# A helical minibinder against the nucleoid-associated protein CMP23_08550

The binder covered a largely helical surface of the bacterial nucleoid-associated protein CMP23_08550, running along a stretch near the N-terminus and onto a later helix and neighboring loops. All structures and binding effects described here were predicted by computation, and none was measured experimentally.

Target sequence: MSTDKPELGDLLGQVMDQARTVQGRMSEMQARISEKTVEGSAGGGIVTATANGSGRIKAIRIDPVAVDRRDVEMLEDLVVAAVNDSLRRAQEMVESELGSITGGLDLSSLAGMFGDKS

Starting binder, 68 residues: SMSREEIIRRIIEILRRNDEEAERLTRRINGDGRLSPFEELEMISRFHEKQRRSLDKAEELMEMLRRQ

Predicted structure:
């Protein structure tokens, strides 16, 4: 059988190109979602926290008004609240983005080659 | 030393296996809601990395097919 049977090679090449394109798009969308950030807060914005789609805390900001050595427990509570709020918002963002991330290979062009009756 | 038919079958096997893995992943994500969105995203990330490597292998086989 010749290596120059272009119809089969062209069809398989087209399916491979489609597969690479779909894989690349989904990978880029997943990476974008992982890096996208959201902000949570507590105390009316006195403490804020930034989280990304991977569930990592990227930053915490504390208004100096909240820094009081006589009441460190209140600051700790505000930080926990801001972090938890940021993680909740990150989960909501990821869930929303995943609802739009669907893709698959169109293998219909290979159906004859697979004997695709099953 | 692989024949043309063997190369084609190998490429098709890779594509079919990737499709089956994608279907299995979709069922797990949709199946019960016990996974957090973070866990779902991590599973999707690992799946895409595996698929990238499998497609790299399939592309090497395509190059072999073109040379025959």
């Amino acid at each position: 059988m010749s290596t120059d049977k272009p119809e089969l090679g062209d069809l398989l090449g087209q399916v491979m190109d489609q597969a690479r394109t779909v894989q690349g798009r989904m990978s880029e969308m997943q990476a974008r979602i992982s890096e996208k950030t959201v902000e949570g807060s507590a105390g009316g914005g006195i403490v804020t926290a930034t989280a990304n789609g991977s569930g990592r805390i990227k930053a915490i900001r504390i208004d100096p008004v909240a820094v009081d050595r006589r009441d460190v427990e209140m600051l700790e509570d505000l930080v926990v609240a801001a972090v938890n709020d940021s993680l909740r918002r990150a989960q909501e963002m990821v869930e929303s983005e995943l609802g739009s991330i669907t893709g698959g290979l169109d293998l219909s062009s290979l159906a004859g080659m697979f004997g695709d009756k099953s | 030393s692989m024949s043309r038919e063997e190369i084609i079958r190998r490429i098709i096997e890779i594509l079919r296996r990737n499709d089956e893995e994608a279907e299995r992943l979709t069922r797990r994500i949709n199946g019960d809601g016990r996974l957090s969105p973070f866990e779902e995203l991590e599973m999707i990330s690992r799946f895409h990395e595996k698929q990238r490597r499998s497609l790299d292998k399939a592309e090497e086989l395509m190059e072999m097919l073109r040379r025959q």

Initially, binder helix 1 touched the target's Leu8, Leu12, Met16 and Phe114, while helix 2 supplied the rest of the interface. Each candidate carried mutations in the template, meaning the best binder so far, and was compared with it.

## Around the target's Arg20 and Gln23

Leu55Glu replaced a helix 2 leucine that lay against the target's Met16, Ala19, Arg20 and Gln23. The calculation strongly disfavored it. No reliable bound arrangement emerged, plausibly because a charge suited this nonpolar contact poorly, even with an arginine nearby.

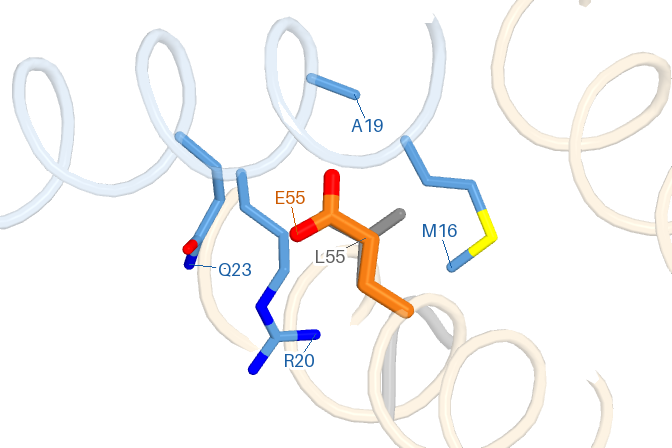
Leu55Glu beside the target's Met16, Ala19, Arg20 and Gln23, with the old side chain gray, the new one orange and target residues blue. Only one of the repeated predictions is pictured each time, with dashes for its possible hydrogen bonds; only those that persist from model to model count as bonds in the text.

Glu59Arg reversed the charge of a residue that formed a salt bridge with the target's Arg20. Predicted affinity fell. The two arginines now lay close together, suggesting that repulsion had replaced attraction.

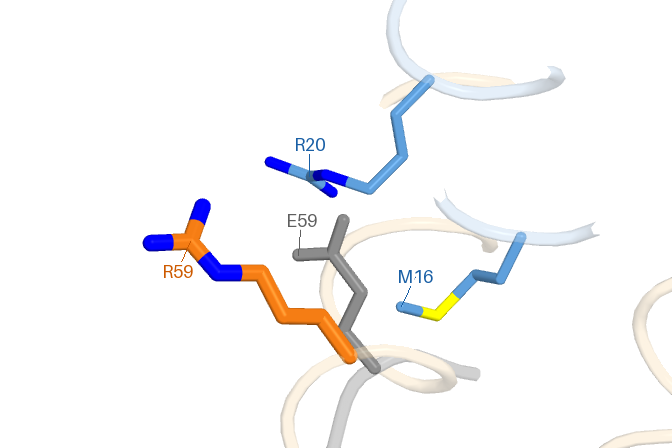
Glu59Arg with the target's Met16 and Arg20.

Gln51Lys/Leu55Lys/Ala58Met changed the central leucine and two neighbors, Gln51 on the target's Gln23 and Ala58 on its Met16. The predicted effect was strongly negative. Again the binder could not be placed reliably. A charge at 55 was the common suspect, although the other mutations may have contributed.

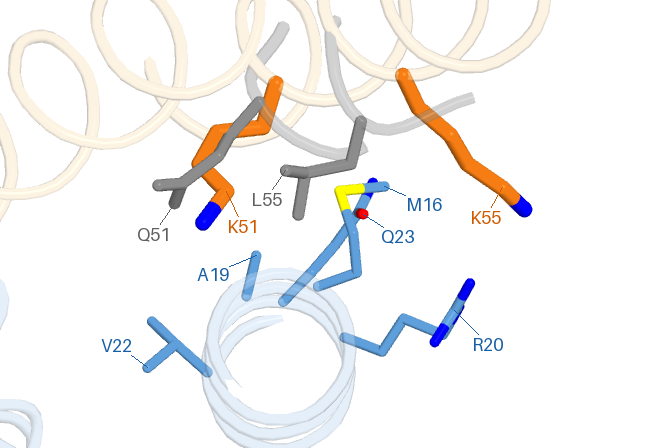
Leu55Lys and Gln51Lys near the target's Met16, Ala19, Arg20 and Gln23.

Phe47Trp enlarged a helix 2 aromatic residue that had no consistent target contact. It was expected to enhance affinity and became the template. The tryptophan only grazed the target's Met26 and Leu107, while binder His48 gained a hydrogen bond to target Ser27 and some packing was lost elsewhere. The benefit may therefore have been partly indirect.

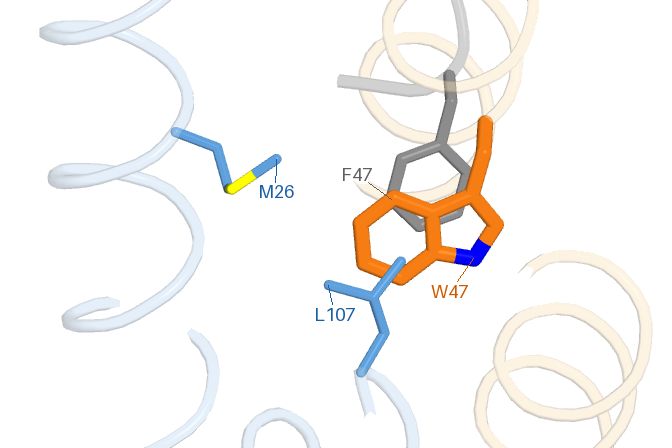
Phe47Trp with the target's Met26 and Leu107.

Arg52Phe put an aromatic ring in place of an arginine resting on the target's Gln23. Predicted affinity dropped sharply. The ring still touched that glutamine, and the contacts did not explain so large a loss. This position may prefer a flexible, charged side chain.

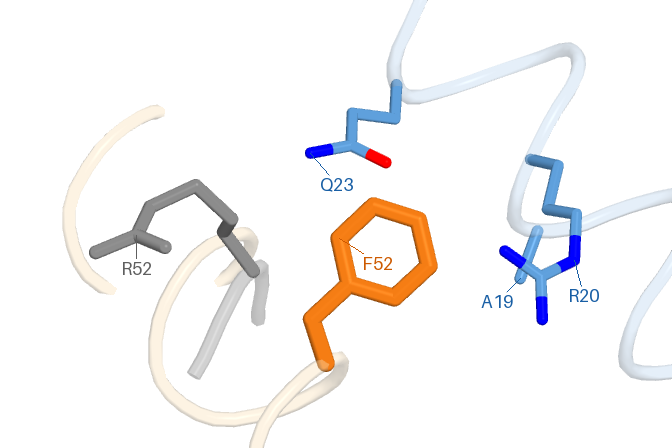
Arg52Phe near the target's Ala19, Arg20 and Gln23.

Glu23Ala/Gln51Glu/Glu59Asp altered binder Glu23, salt-bridged to target Lys117; Gln51, then without a stable contact; and Glu59, which brushed target Met16 and Arg20. The predicted effect was neutral, and the template was retained. Ala23 lost its salt bridge, Glu51 found no steady partner, and Asp59 paired with Arg20. The changes may have offset one another or simply mattered little.

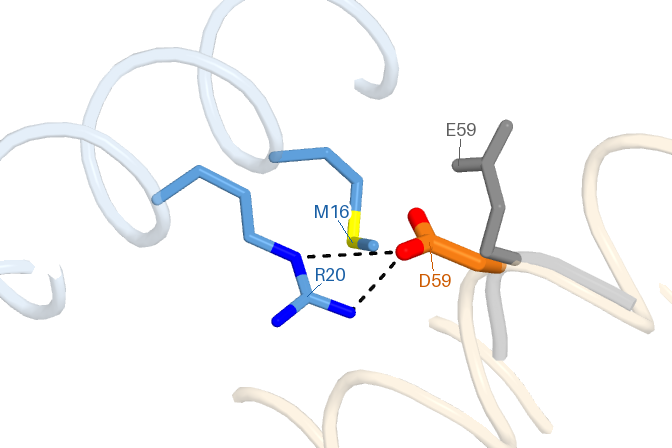
Glu59Asp with the target's Met16 and Arg20.

## The middle of helix 2

His48Asn shortened a residue that touched the target's Gln23, Met26 and Ser27, hydrogen-bonding to the Gln23 backbone and to Ser27. The calculation favored it, and it joined Trp47 in the template. Asn48 stayed against Met26 and Ser27 but now bonded to the Met26 backbone. A compact, neutral amide apparently fitted this close approach better than a ring.

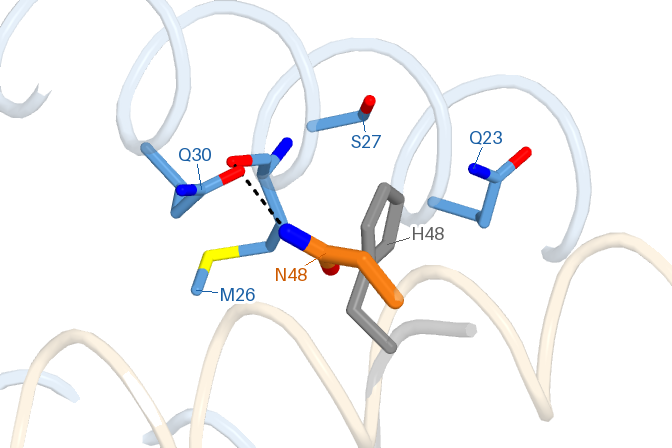
His48Asn among the target's Gln23, Met26, Ser27 and Gln30.

Ser36Met/Ile44Tyr/Asn48Asp changed that asparagine, a loop serine skimming target Gln91, and an isoleucine lying on target Gln30 and Leu98. The combination was expected to reduce affinity greatly. The binder shifted, Met36 made a backbone hydrogen bond with Gln91, and Tyr44 scarcely reached Gln30. Asp48 bonded to target Gln23 and Ser27 instead of the Met26 backbone. Poorer packing at 44 or charge at 48 could have been responsible.

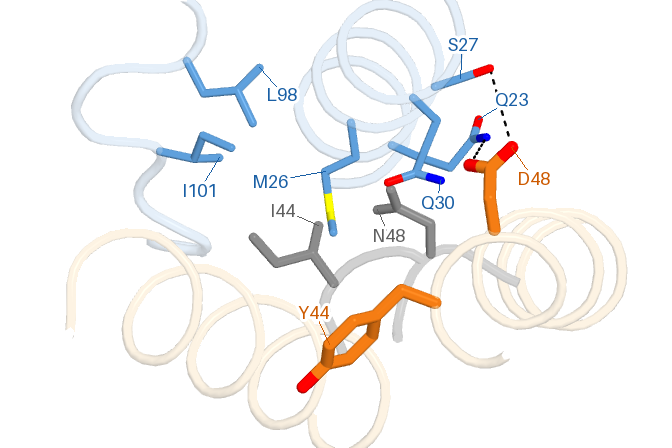
Asn48Asp and Ile44Tyr near the target's Gln23, Met26, Ser27, Gln30 and Leu98.

Arg52Lys exchanged basic residues at a position now in light contact with the target's Arg20 and Gln23. Predicted affinity held steady, so arginine stayed. Lysine made the same faint contacts, consistent with a preference for a flexible, charged residue over phenylalanine.

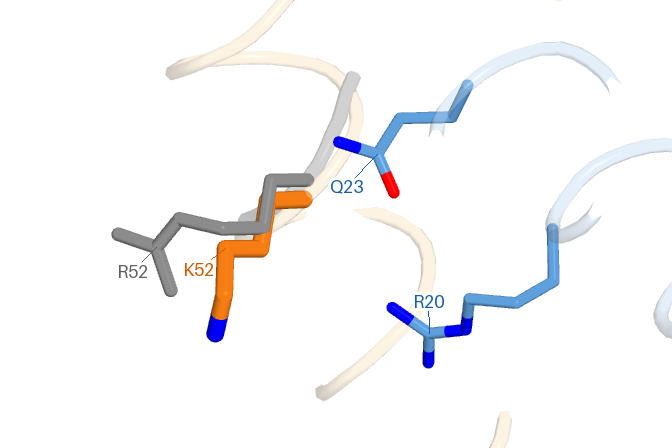
Arg52Lys with the target's Arg20 and Gln23.

## Helix 1 and the target's C-terminal region

Leu25Asn made a polar residue of a leucine touching the target's Leu107. The calculation was indifferent, and the template stood. Asn25 kept no consistent target contact, implying that this packing had contributed little.

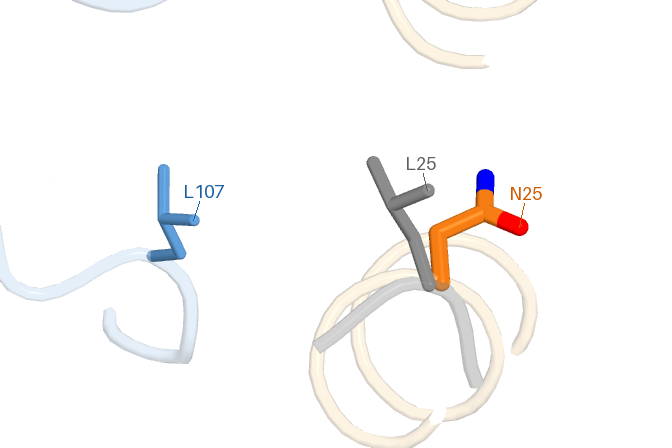
Leu25Asn with the target's Leu107.

Ala22Asp added charge where alanine just reached the same target leucine. Predicted affinity was essentially unchanged, and the mutation was set aside. Asp22 lay against target Leu110, a nonpolar partner unlikely to reward a carboxylate.

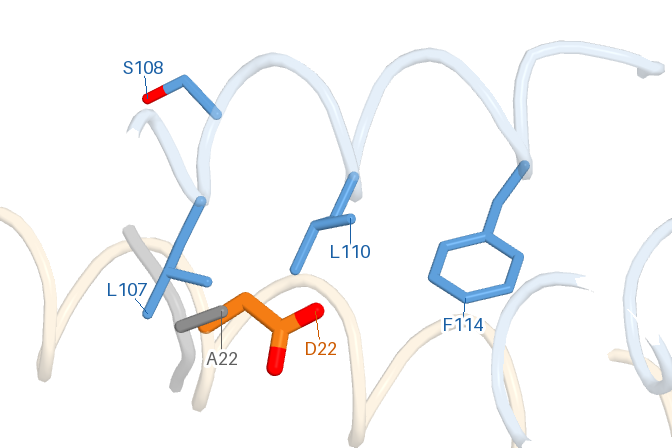
Ala22Asp near the target's Leu107, Ser108, Leu110 and Phe114.

Asn30Phe placed a large ring where asparagine met the target's Thr102. It had no clear predicted effect and was not kept. Phenylalanine touched the same threonine, so its extra surface seemingly found nothing new to cover.

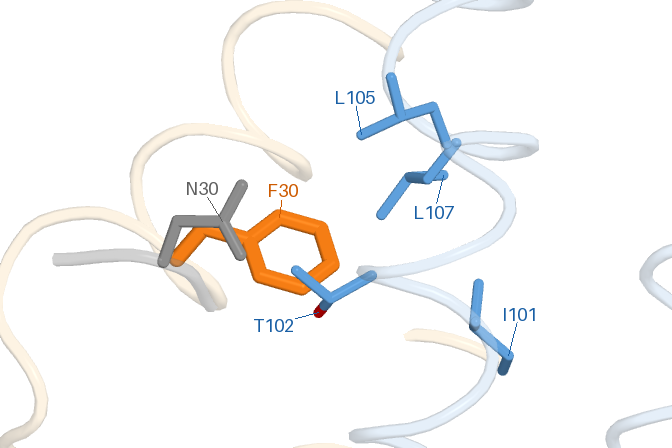
Asn30Phe near the target's Ile101, Thr102, Leu105 and Leu107.

## The start of helix 2

Leu41Ser trimmed a leucine nestled among the target's Gln30, Ile33, Ser34 and Val94. The predicted effect was negative. The binder moved, leaving Ser41 against target Ser54. Serine was probably too small and polar to fill the original site.

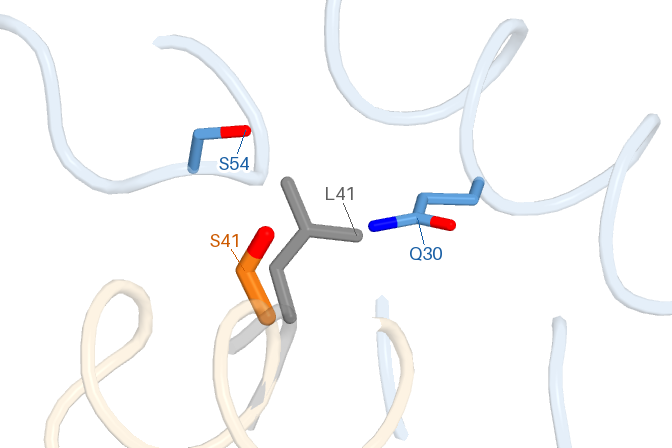
Leu41Ser with the target's Gln30 and Ser54, the old binder overlaid on the new pose.

Glu40Val removed a charge at the fringe of the target's Leu98. The calculation showed no preference, and glutamate remained. Valine packed more fully on Leu98, but helix 1 lost contacts with target Ala111 and Phe114, perhaps canceling any gain.

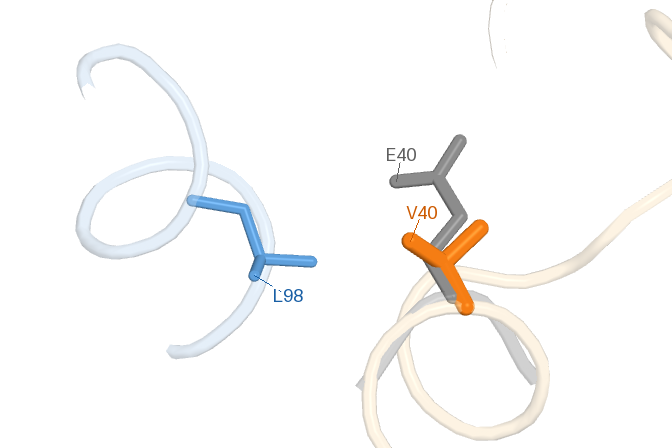
Glu40Val with the target's Leu98.

## Contacts across both helices

Thr26Asp replaced a helix 1 threonine hydrogen-bonded to the backbone of target Leu107. Predicted affinity stayed level, as did the choice of template. Asp26 lay against target Leu107 and Ser108 without that bond, which thus appeared dispensable.

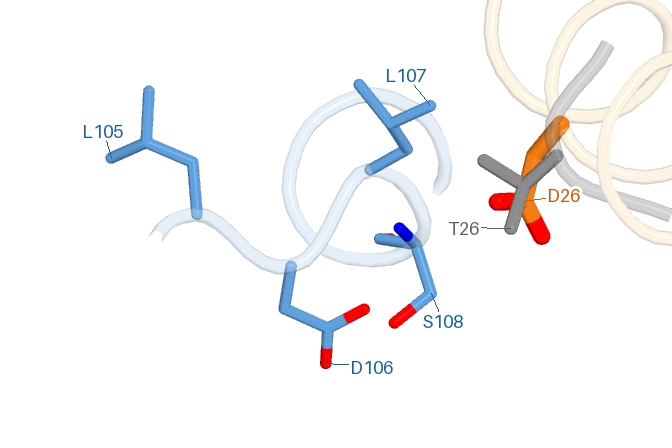
Thr26Asp near the target's Leu105, Asp106, Leu107 and Ser108.

Ala22His/Ser45Gln/Asn48Tyr enlarged Ala22 near target Leu107, Ser45 on target Gln30, and Asn48 at the target's Met26 backbone. Predicted affinity fell steeply. In a shifted complex, His22 touched target Met26 and bonded to the Gly103 backbone, Gln45 stayed on Gln30, and Tyr48 rested on Gln23 and Ser27 without the hydrogen bond. Bulk at 48 was a plausible cause, though it was not isolated.

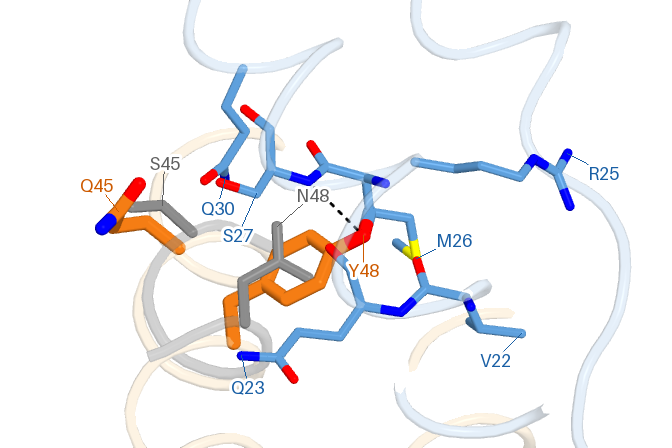
Asn48Tyr and Ser45Gln near the target's Gln23, Met26, Ser27 and Gln30.

Ala22Leu/Glu23Gln/Glu40Arg changed binder Ala22, at the edge of target Leu107; Glu23, then on target Ala111; and Glu40, brushing target Leu98. The predicted effect was positive, and all three were adopted. Leu22 packed against target Gly103, Gln23 had no steady partner, and Arg40 lay on Leu98 while forming a salt bridge with target Glu95. That charge pair was an appealing explanation, since valine had gained nothing from packing alone, but the credit could not be divided. Binder Asp19 also bonded to the target's Leu105 backbone, as it had in strongly disfavored candidates.

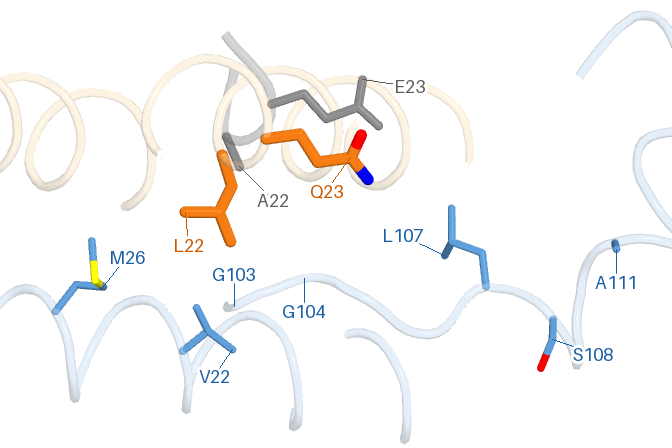
Ala22Leu and Glu23Gln near the target's Met26, Gly103, Leu107 and Ala111.

## What the target wants from a binder

The best design carried Ala22Leu/Glu23Gln/Glu40Arg/Phe47Trp/His48Asn. Its interface was modelled with confidence, and the calculation favored it strongly over the starting binder.

Final binder: SMSREEIIRRIIEILRRNDEELQRLTRRINGDGRLSPFERLEMISRWNEKQRRSLDKAEELMEMLRRQ

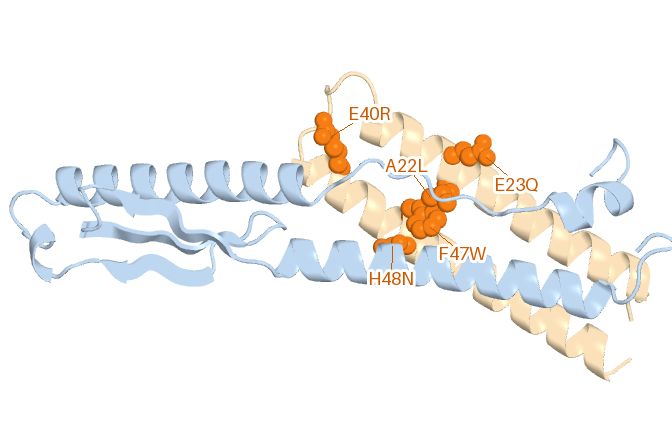
The final complex, with the target pale blue, the binder pale orange and side chains that differ from the start as orange spheres.

The predictions favored an interface carried mainly by helix 2. They supported leucine at binder position 55, against target Ala19, Arg20 and Gln23, and at 41, against target Ile33 and Val94. They also favored tryptophan at 47 and a small, neutral hydrogen-bonding residue at 48, both near target Met26, and an acid at 59 facing target Arg20. Arginine at 40, opposite target Glu95, and leucine at 22 were supported only as part of a combination. Binder Ile8, Ile11, Ile12, Leu15, Pro37 and Phe38 supplied nonpolar packing throughout but were never varied, while single mutations at 22, 25, 26 and 30 made little predicted difference.

The calculations argued against charge at 55, a positive charge at 59, a small polar residue at 41 and phenylalanine at 52. More tentatively, because these appeared only in combinations, they disfavored tyrosine at 44 and aspartate or tyrosine at 48.